# Swapping side chains on a minibinder for precorrin-2 dehydrogenase

The surface covered by this binder ran across exposed strands of precorrin-2 dehydrogenase from Megasphaera, over an acidic loop, and on to a helical patch rich in arginine. The binder had 64 residues and reached that surface with three helices and a short tail.

Target sequence: MYPINLILDDKECLILGGGAVAAQKAKGLLDAGAVITVLSPSLCPSLQELADQGDITWLKKLYEDGDESPFYLIICASGDNEANSACAAAALSQHKLVNVCDAPSESNWTTPSVVRRGDILCSVSSNGKSPAFTRWLRHHLEQEITPAWSQWLDRLAVIRAEVRSQIPSSKDRQAFWRSSLTDELMEQALGGQMEEAEQVLWQKLAFWLIGKGGPHAS

Starting binder: VVVSTYTKEERRERRREYREKRREAYDASGSLTAEELQRLADEYEATGVGQQDRDERLRNYYDW

The predicted pose of the binder on its target:
């Protein structure tokens, strides 16, 4: 398997099917910024709400040959195995990204097991060698990577915005981060002293700017 | 090369308008053909809004 981060901002994505599995996939694609079309004769309540709000486009029909052609990425999540296979085969022949739920032989991508904490994403896989080991490892990482990690990342993002505003050189920004975000600071932040760690990092930025400052510092 | 002619706010507005246009096309006919959807999607992609969002994401990944 080759690990990728797929960029789906405004990419046209099709979900074949309108049930609970389709709803789960739709939420994931919406979070990625995709433009979603759901093709199904009916929708479950959560998908109906999304359609009513304009968050997805609902095509109320059964699959017909060619319906897949406008789409970059396709998820076949219907209960109609023949429609799923026909859609997948047509999409694969057009070199599209296709996943058929529970049918890896008809798919050219899969979703790994993940640990998600806000914008932190860890994918976990063992190339199919041991599902039990992969489940254990996912659980272990989920215990280690607490919600506090996501909160700290959000604070770092605020500081990064200021660093980018105040330090125009990408090379100098890299030097700042490599010298400032130390193991000790990370341990402090994630060990229950997040506010103190943040203040240390702001002070390091202020000190950096004085040492590298323009006319105002002199 | 697409030069950004839109702010982040304007791109959000353009995307909202695109989703509305898709919904209106479906409501008007009670159906939306693959051909009509392809046409609307091509028109939207030609605005460069989606490409500007993807480019911004990539800059955030690679630029410190």
């Amino acid at each position: 398997m080759y690990p990728i981060n797929l960029i789906l901002d405004d990419k046209e994505c099709l979900i074949l099917g309108g049930g609970a599995v389709a709803a789960q996939k739709a939420k994931g694609l919406l979070d990625a910024g995709a433009v979603i079309t759901v093709l199904s004769p009916s929708l479950c309540p959560s998908l109906q709400e999304l359609a009513d709000q304009g968050d997805i486009t609902w095509l109320k029909k059964l699959y017909e040959d060619g319906d897949e052609s406008p789409f970059y990425l396709i998820i076949c999540a219907s209960g109609d195995n023949e429609a799923n296979s026909a859609c997948a085969a047509a999409a694969l022949s057009q070199h599209k990204l296709v996943n058929v739920c529970d049918a890896p032989s008809e798919s050219n991508w899969t979703t790994p097991s993940v640990v998600r904490r806000g914008d932190i994403l860890c994918s976990v896989s063992s190339n199919g060698k041991s599902p039990a080991f992969t489940r254990w490892l996912r659980h272990h990482l989920e215990q280690e990577i607490t919600p506090a990690w996501s909160q700290w990342l959000d604070r770092l993002a605020v500081i990064r915005a200021e660093v980018r505003s105040q330090i125009p050189s990408s090379k100098d920004r890299q030097a700042f981060w490599r010298s400032s975000l130390t193991d000790e600071l990370m341990e402090q932040a994630l060990g229950g002293q997040m506010e103190e760690a943040e203040q240390v990092l702001w002070q390091k930025l202020a000190f950096w700017l004085i040492g590298k400052g323009g006319p105002h510092a002199s | 090369v697409v030069v950004s002619t839109y702010t982040k706010e304007e791109r959000r507005e353009r995307r909202r308008e695109y989703r509305e246009k898709r919904r209106e096309a479906y409501d008007a006919s009670g159906s939306l053909t693959a051909e009509e959807l392809q046409r609307l999607a091509d028109e939207y992609e030609a605005t460069g809004v989606g490409q500007q969002d993807r480019d911004e994401r990539l800059r955030n990944y690679y630029d410190w």

At the outset, binder helix 1 lay along the strands, near target E12, V35, T57 and L59. Helix 2 reached from target P70 and F71 to D10. Helix 3 met target I7, D9 and K11, and its end and the tail extended to target R160, R164 and R173.

All structures and binding changes here were computed predictions, with nothing measured. A script chose the swaps, making each candidate from the working design, the best one up to that point.

## Q to A at position 38, R to G at position 57

With these swaps, the binder was predicted to hold the target far less firmly, and neither was kept. Binder Q38 had rested against target P70, while R57 had touched target I7 and formed a salt bridge with D9. The candidate could not be placed reliably. Glycine offers no charge and tends to loosen helices, a plausible cause, though the swaps were not separated.

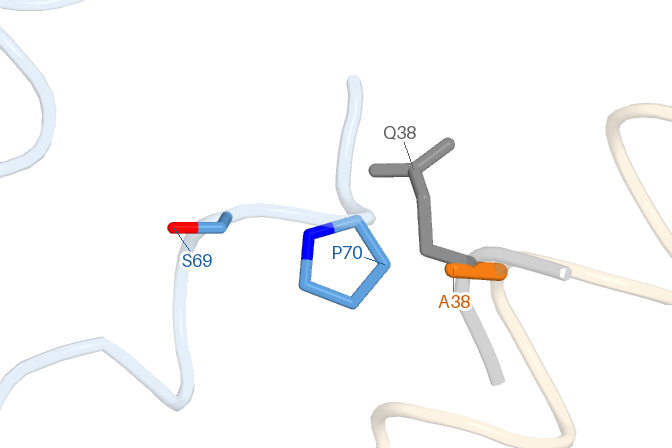
Q to A at binder position 38, with the old side chain gray, the new one orange, and target S69 and P70 blue. Throughout, dashed lines are the polar contacts of just the one model drawn; the text counts only contacts that most of the models share.

## R to L at position 22, A to R at position 41

L at 22 with R at 41 — predicted call: far worse, and not kept. Binder R22 had paired with target E12, touched V35 and hydrogen-bonded to T37 and T57. The binder's small A41 had also sat against E12. No trustworthy pose emerged, but arginine may have been too bulky for that spot despite its complementary charge.

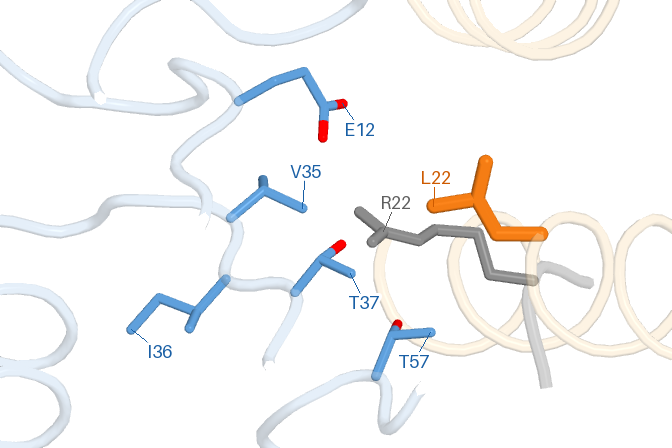
R to L at binder position 22, near target E12, V35, T37 and T57.

## R to L at position 22, Y to R at position 26

Once the binder acquired this pair, the modelled complex was about as stable as before, so the working design stayed. Binder L22 gave up arginine's polar bonds and only grazed target V35 and T57. Position 26 traded its contact with target L59 for a brush against W58, while binder R57 gained contact with target D9. The contacts did not explain why those losses cost so little. Still, the result cast suspicion on R41 in the previous candidate.

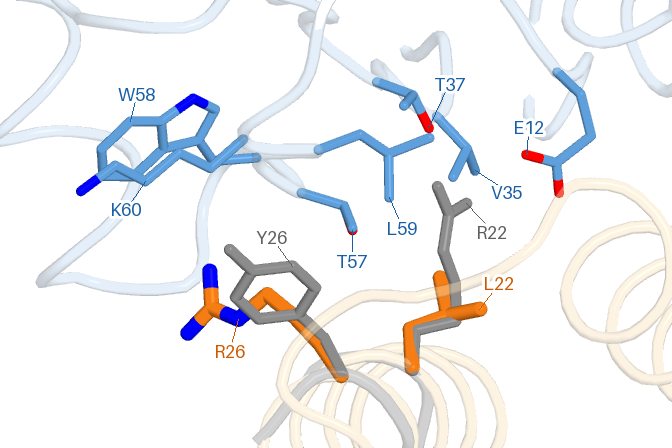
R to L at binder position 22 and Y to R at position 26, near target E12, V35, T57, W58 and L59.

## N to D at position 60

With D at 60, the binder was expected to hold the target about as firmly, and the swap was not adopted. This helix 3 residue kept its backbone hydrogen bond to target R160, while its hydrogen bond to R164 became a salt bridge. The cost of drawing a charge out of water may have offset the added attraction.

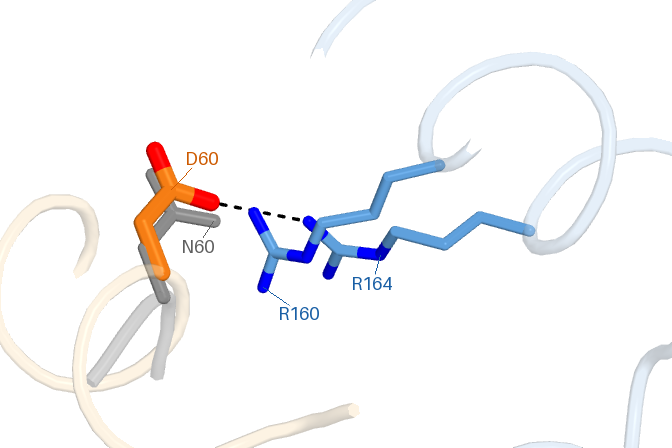
N to D at binder position 60, beside target R160 and R164.

## L to Y at position 32, R to Y at position 54

Y at both 32 and 54 — computed call: far worse, and discarded. Binder L32, in a loop, had leaned on target L59. On helix 3, R54 had lain against target I7 and K11 and hydrogen-bonded to the backbone of D9. Tyrosine removed a positive charge near K11, but the candidate had no dependable pose. Either ring may have fitted poorly.

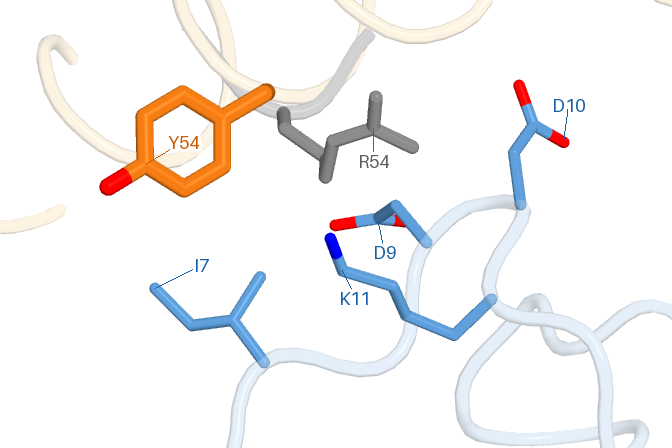
R to Y at binder position 54, with target I7, D9, D10 and K11.

## R to V at position 22, A to N at position 34

After the binder took on these swaps, the predicted complex was less stable, and both were dropped. Binder V22 touched only target T57. On helix 2, N34 stayed against target P70 and added a hydrogen bond to the backbone of G66. Elsewhere, binder Q38 lost target P70, binder W64 exchanged target R173 for R178, and binder R57 gained contact with target D9. The new bond apparently could not cover the losses, though neither swap could be blamed alone.

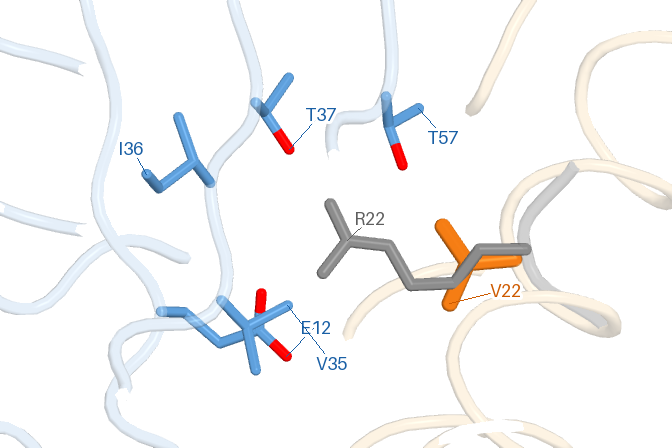
R to V at binder position 22, near target E12, V35, T37 and T57.

## R to S at position 19, L to W at position 58

With this pair, the binder's predicted hold was far weaker, and the working design stood. Binder R19 on helix 1 had only skimmed target A34 and G54, whereas L58 on helix 3 had nestled against target I7. Crowding by tryptophan was one possible cause, and serine's weaker preference for helices another. No reliable pose was available to help decide.

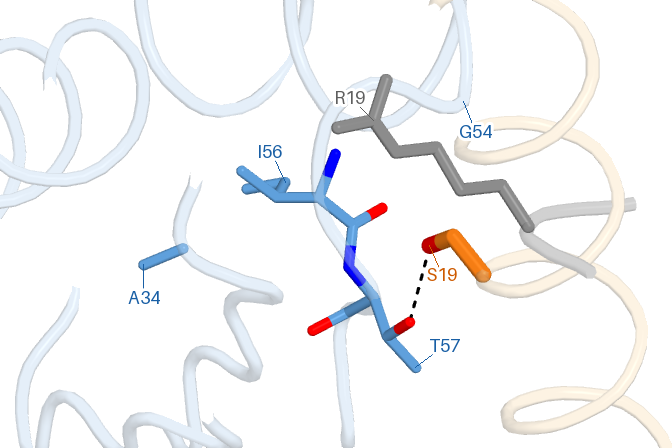
R to S at binder position 19, near target A34, G54, I56 and T57.

## Y to Q at position 26

Q at 26 — predicted call: better. The tyrosine on helix 1 had rested against target L59, and glutamine instead hydrogen-bonded to the backbone of target W58. Because this swap came alone, it earned the credit, and the likely reason was that its flexible amide suited an available backbone group on the strand. This candidate became the working design.

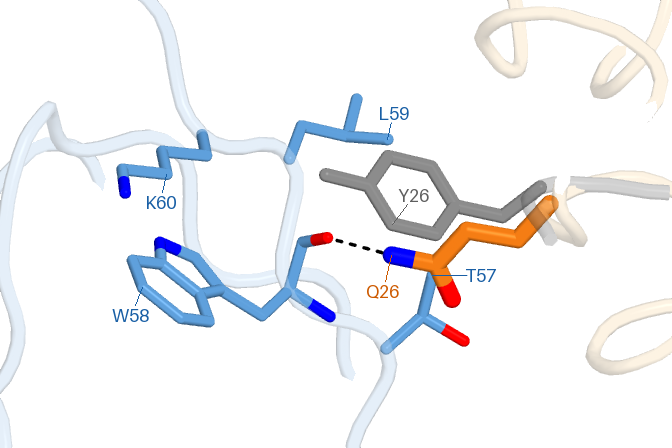
Y to Q at binder position 26, alongside target T57, W58, L59 and K60.

## Y to F at position 44

Once the binder acquired F at 44, the computed complex was about as stable as before, and tyrosine stayed. Removing the hydroxyl from this helix 2 residue erased a hydrogen bond to target D10, but the ring remained against D10. That suggested the hydroxyl contributed little, perhaps because water could replace it.

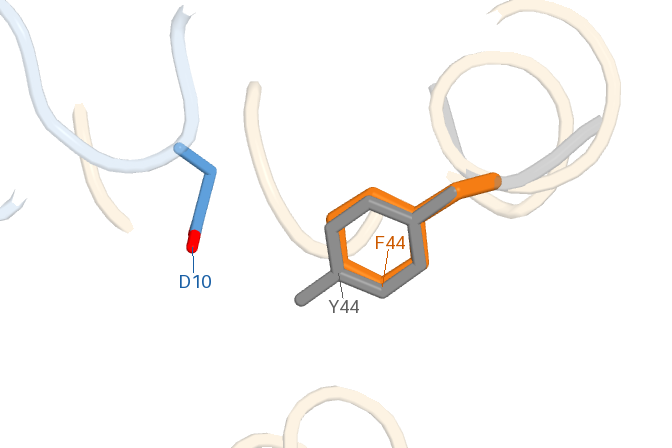
Y to F at binder position 44, beside target D10.

## Q to K at position 38, D to Q at position 63

With both swaps, the binder was predicted to hold the target less firmly, so neither carried forward. Binder K38 still met target P70. In the tail, Q63 retained hydrogen bonding to target R160 and R164 but lost aspartate's salt bridges to R164 and R173 and its bond to S170. Binder N60 also let go of target R164. The missing negative charge seemed the likelier cause.

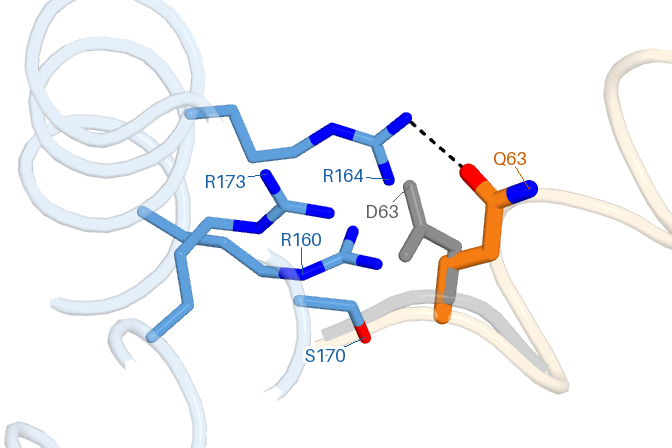
D to Q at binder position 63, among target R160, R164, S170 and R173.

## R to K at position 22, D to V at position 53

K at 22 with V at 53 — modelled call: better, and both joined the working design. Binder K22 kept only the hydrogen bond to target T57, while binder Y18 settled against target E12. On helix 3, D53 had held a negative charge near target D10. Valine removed that charge and made contact with target D9. Relief of repulsion was a reasonable explanation, but neither swap was tested alone.

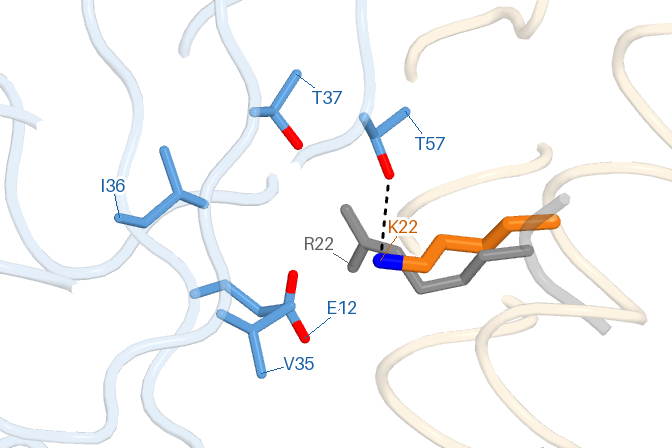
R to K at binder position 22, near target E12, V35, T37 and T57.

## D to A at position 63

After the binder took on A at 63, the predicted complex was less stable, and aspartate stayed. The backbone hydrogen bond to target R160 survived, but the side-chain links to R164, S170 and R173 vanished. This lone swap supported the inference that the arginine patch favored an acidic partner.

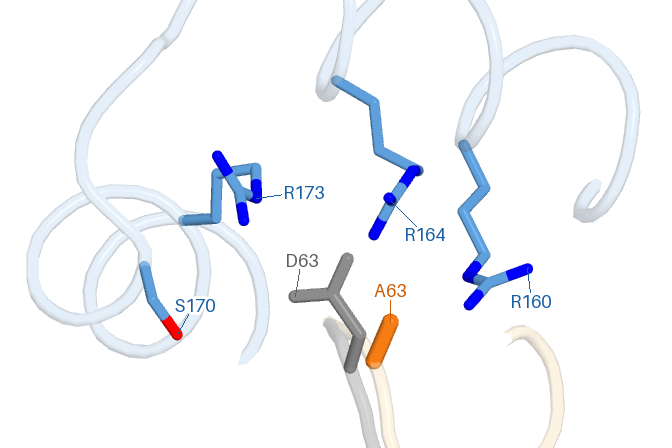
D to A at binder position 63, among target R160, R164, S170 and R173.

## G to M at position 50

With M at 50, the binder was expected to hold the target far less firmly, and the swap was rejected. Binder G50 on helix 3 had made only glancing contact with target D9 and D10, and the candidate yielded no convincing pose. Glycine's lack of a side chain may have been what let the helix approach the loop.

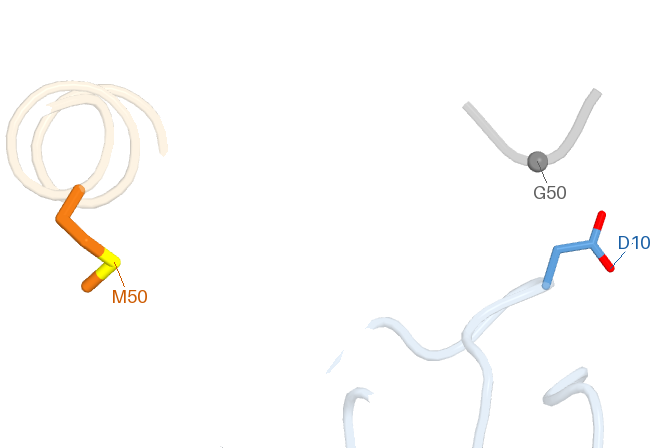
G to M at binder position 50, overlaid on the working design's pose beside target D10.

## L to Y at position 32, N to R at position 60

Y at 32 with R at 60 — predicted call: far worse, and set aside. Binder Y32 preserved the contact with target L59, and binder R15 gained contact with target D10. Binder R60, however, lost the hydrogen bonds to target R160 and R164 and scarcely reached R160. Placing a positive charge among arginines probably hurt, although Y32, present in an earlier poor candidate too, could not be cleared.

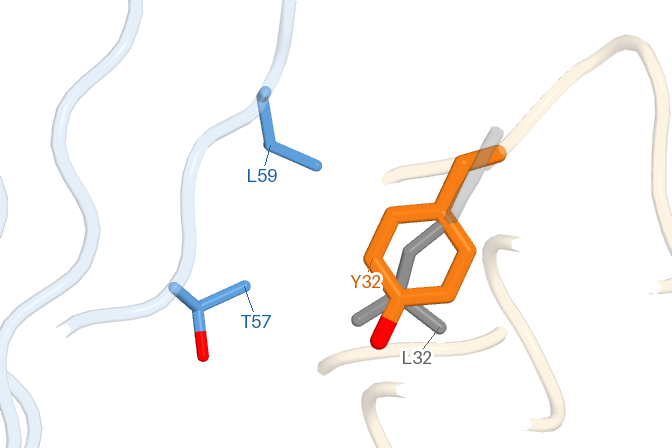
L to Y at binder position 32, near target T57 and L59.

## A to H at position 34, R to V at position 57

Once the binder acquired these swaps, the modelled complex was far less stable, and neither was kept. Binder A34 had sat against target P70, and R57 had spanned target I7 and D9. The candidate's placement was uncertain. Valine, like glycine earlier, could not supply the salt bridge to D9, but histidine's bulk may also have mattered.

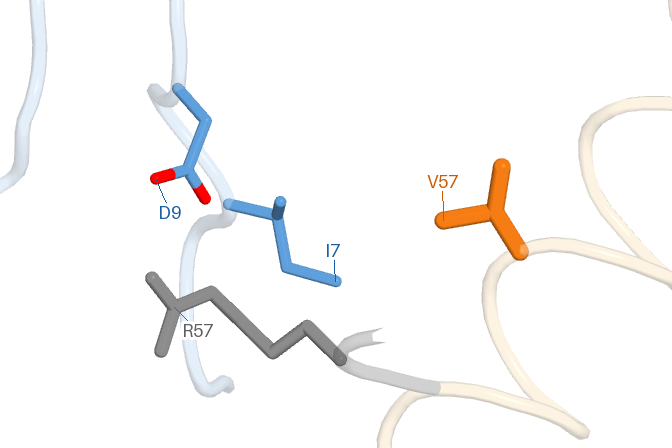
R to V at binder position 57, overlaid on the working design's pose near target I7 and D9.

## V to R at position 49

With R at 49, the binder's computed hold was far weaker, so valine stayed. Both side chains on helix 3 merely brushed target D10, and arginine formed no salt bridge there. On helix 1, K22 lost its bond to target T57, R15 gained target G33 and V35, and Y18 also met V35. That hinted at a shifted fit, but the contacts did not explain so large a drop.

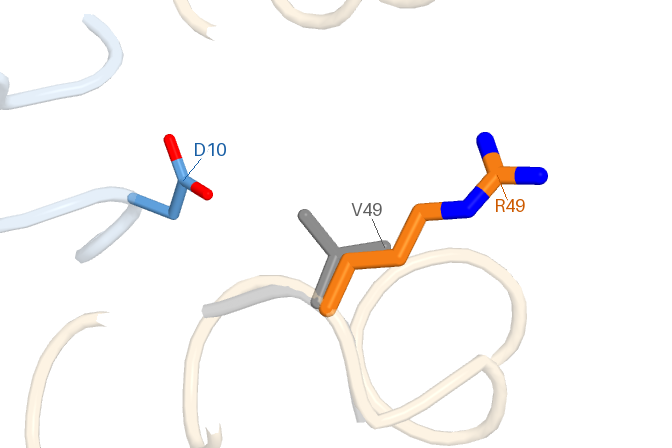
V to R at binder position 49, beside target D10.

## N to D at position 60, revisited

D at 60, now on the updated working design — predicted call: no real difference, and asparagine stayed. Again the backbone bond to target R160 persisted, and a salt bridge replaced the hydrogen bond to R164. A neutral hydrogen-bonding group appeared to serve about as well as an acid.

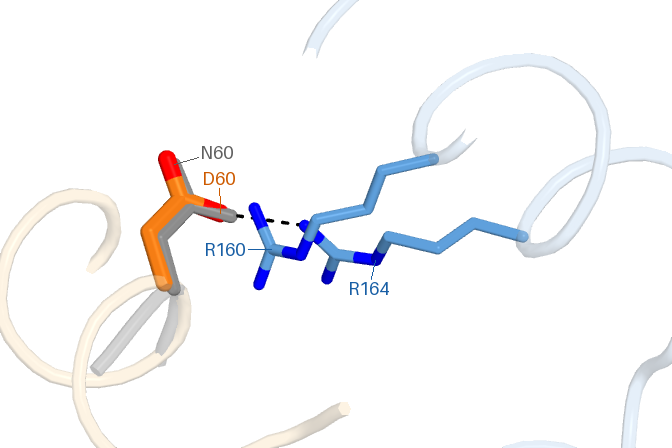
N to D at binder position 60, with target R160 and R164.

## R to K at position 15, R to K at position 54

After the binder took on both lysines, the predicted complex was far less stable, and they were dropped. Binder R15 on helix 1 had formed a salt bridge with target D10, while R54 had engaged target I7, K11 and the backbone of D9. No credible pose remained although charge was conserved. Arginine's reach or its broad hydrogen-bonding head probably mattered at one or both sites.

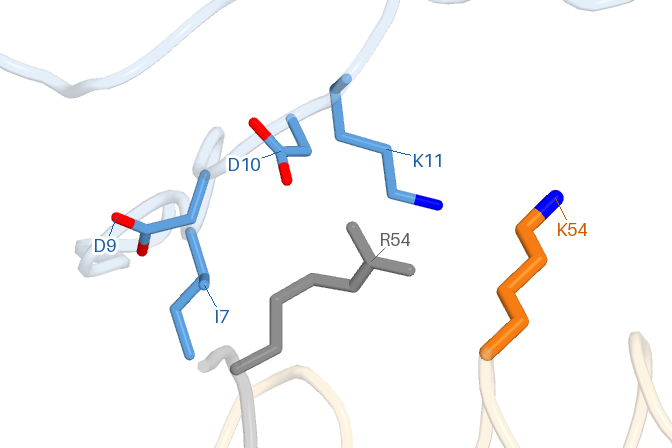
R to K at binder position 54, overlaid on the working design's pose near target I7, D9, D10 and K11.

## The resulting design and what the target favored

The best design carried R to K at position 22, Y to Q at position 26 and D to V at position 53. Its predicted binding was far better than the starting binder's, and its interface was modelled with confidence.

Final binder: VVVSTYTKEERRERRREYREKKREAQDASGSLTAEELQRLADEYEATGVGQQVRDERLRNYYDW

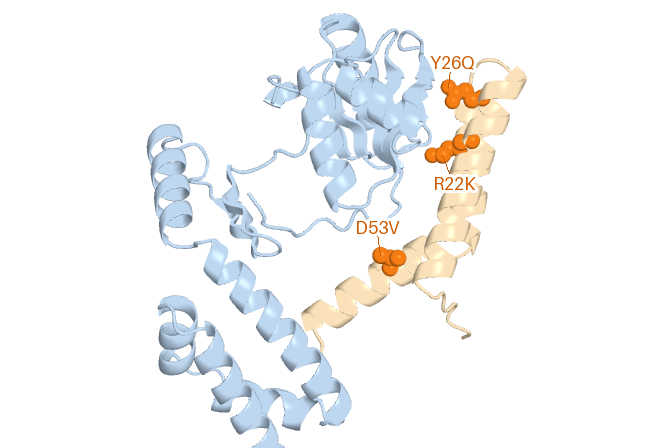
The whole final complex, with the target pale blue, the binder pale orange and the side chains changed from the start as orange spheres.

Around the target's acidic loop, the predictions favored keeping binder R15, R54 and R57, although each was replaced only alongside another swap. They also favored uncharged V53 together with K22, and either Y or F at position 44. Along the strands, binder Q26 did better than tyrosine, apparently by bonding to the target backbone. Binder L32, L37 and L58 supplied nonpolar contact with target L59, the P70 and F71 patch, and I7, respectively. At the arginine patch, the predictions favored acidic D at binder position 63 and a small hydrogen-bonding N or D at 60, with the untested W64 lying against target Q174, W177 and R178.

The clearest things to avoid were M at binder position 50, R at 49 and removal of the acid at 63. Paired swaps also cautioned against bulk at 41 or 58 and positive charge at 60. Overall, the predictions favored a binder with well-placed arginines at the acidic loop, an acid facing the target's arginines, and small side chains where the helices passed closest.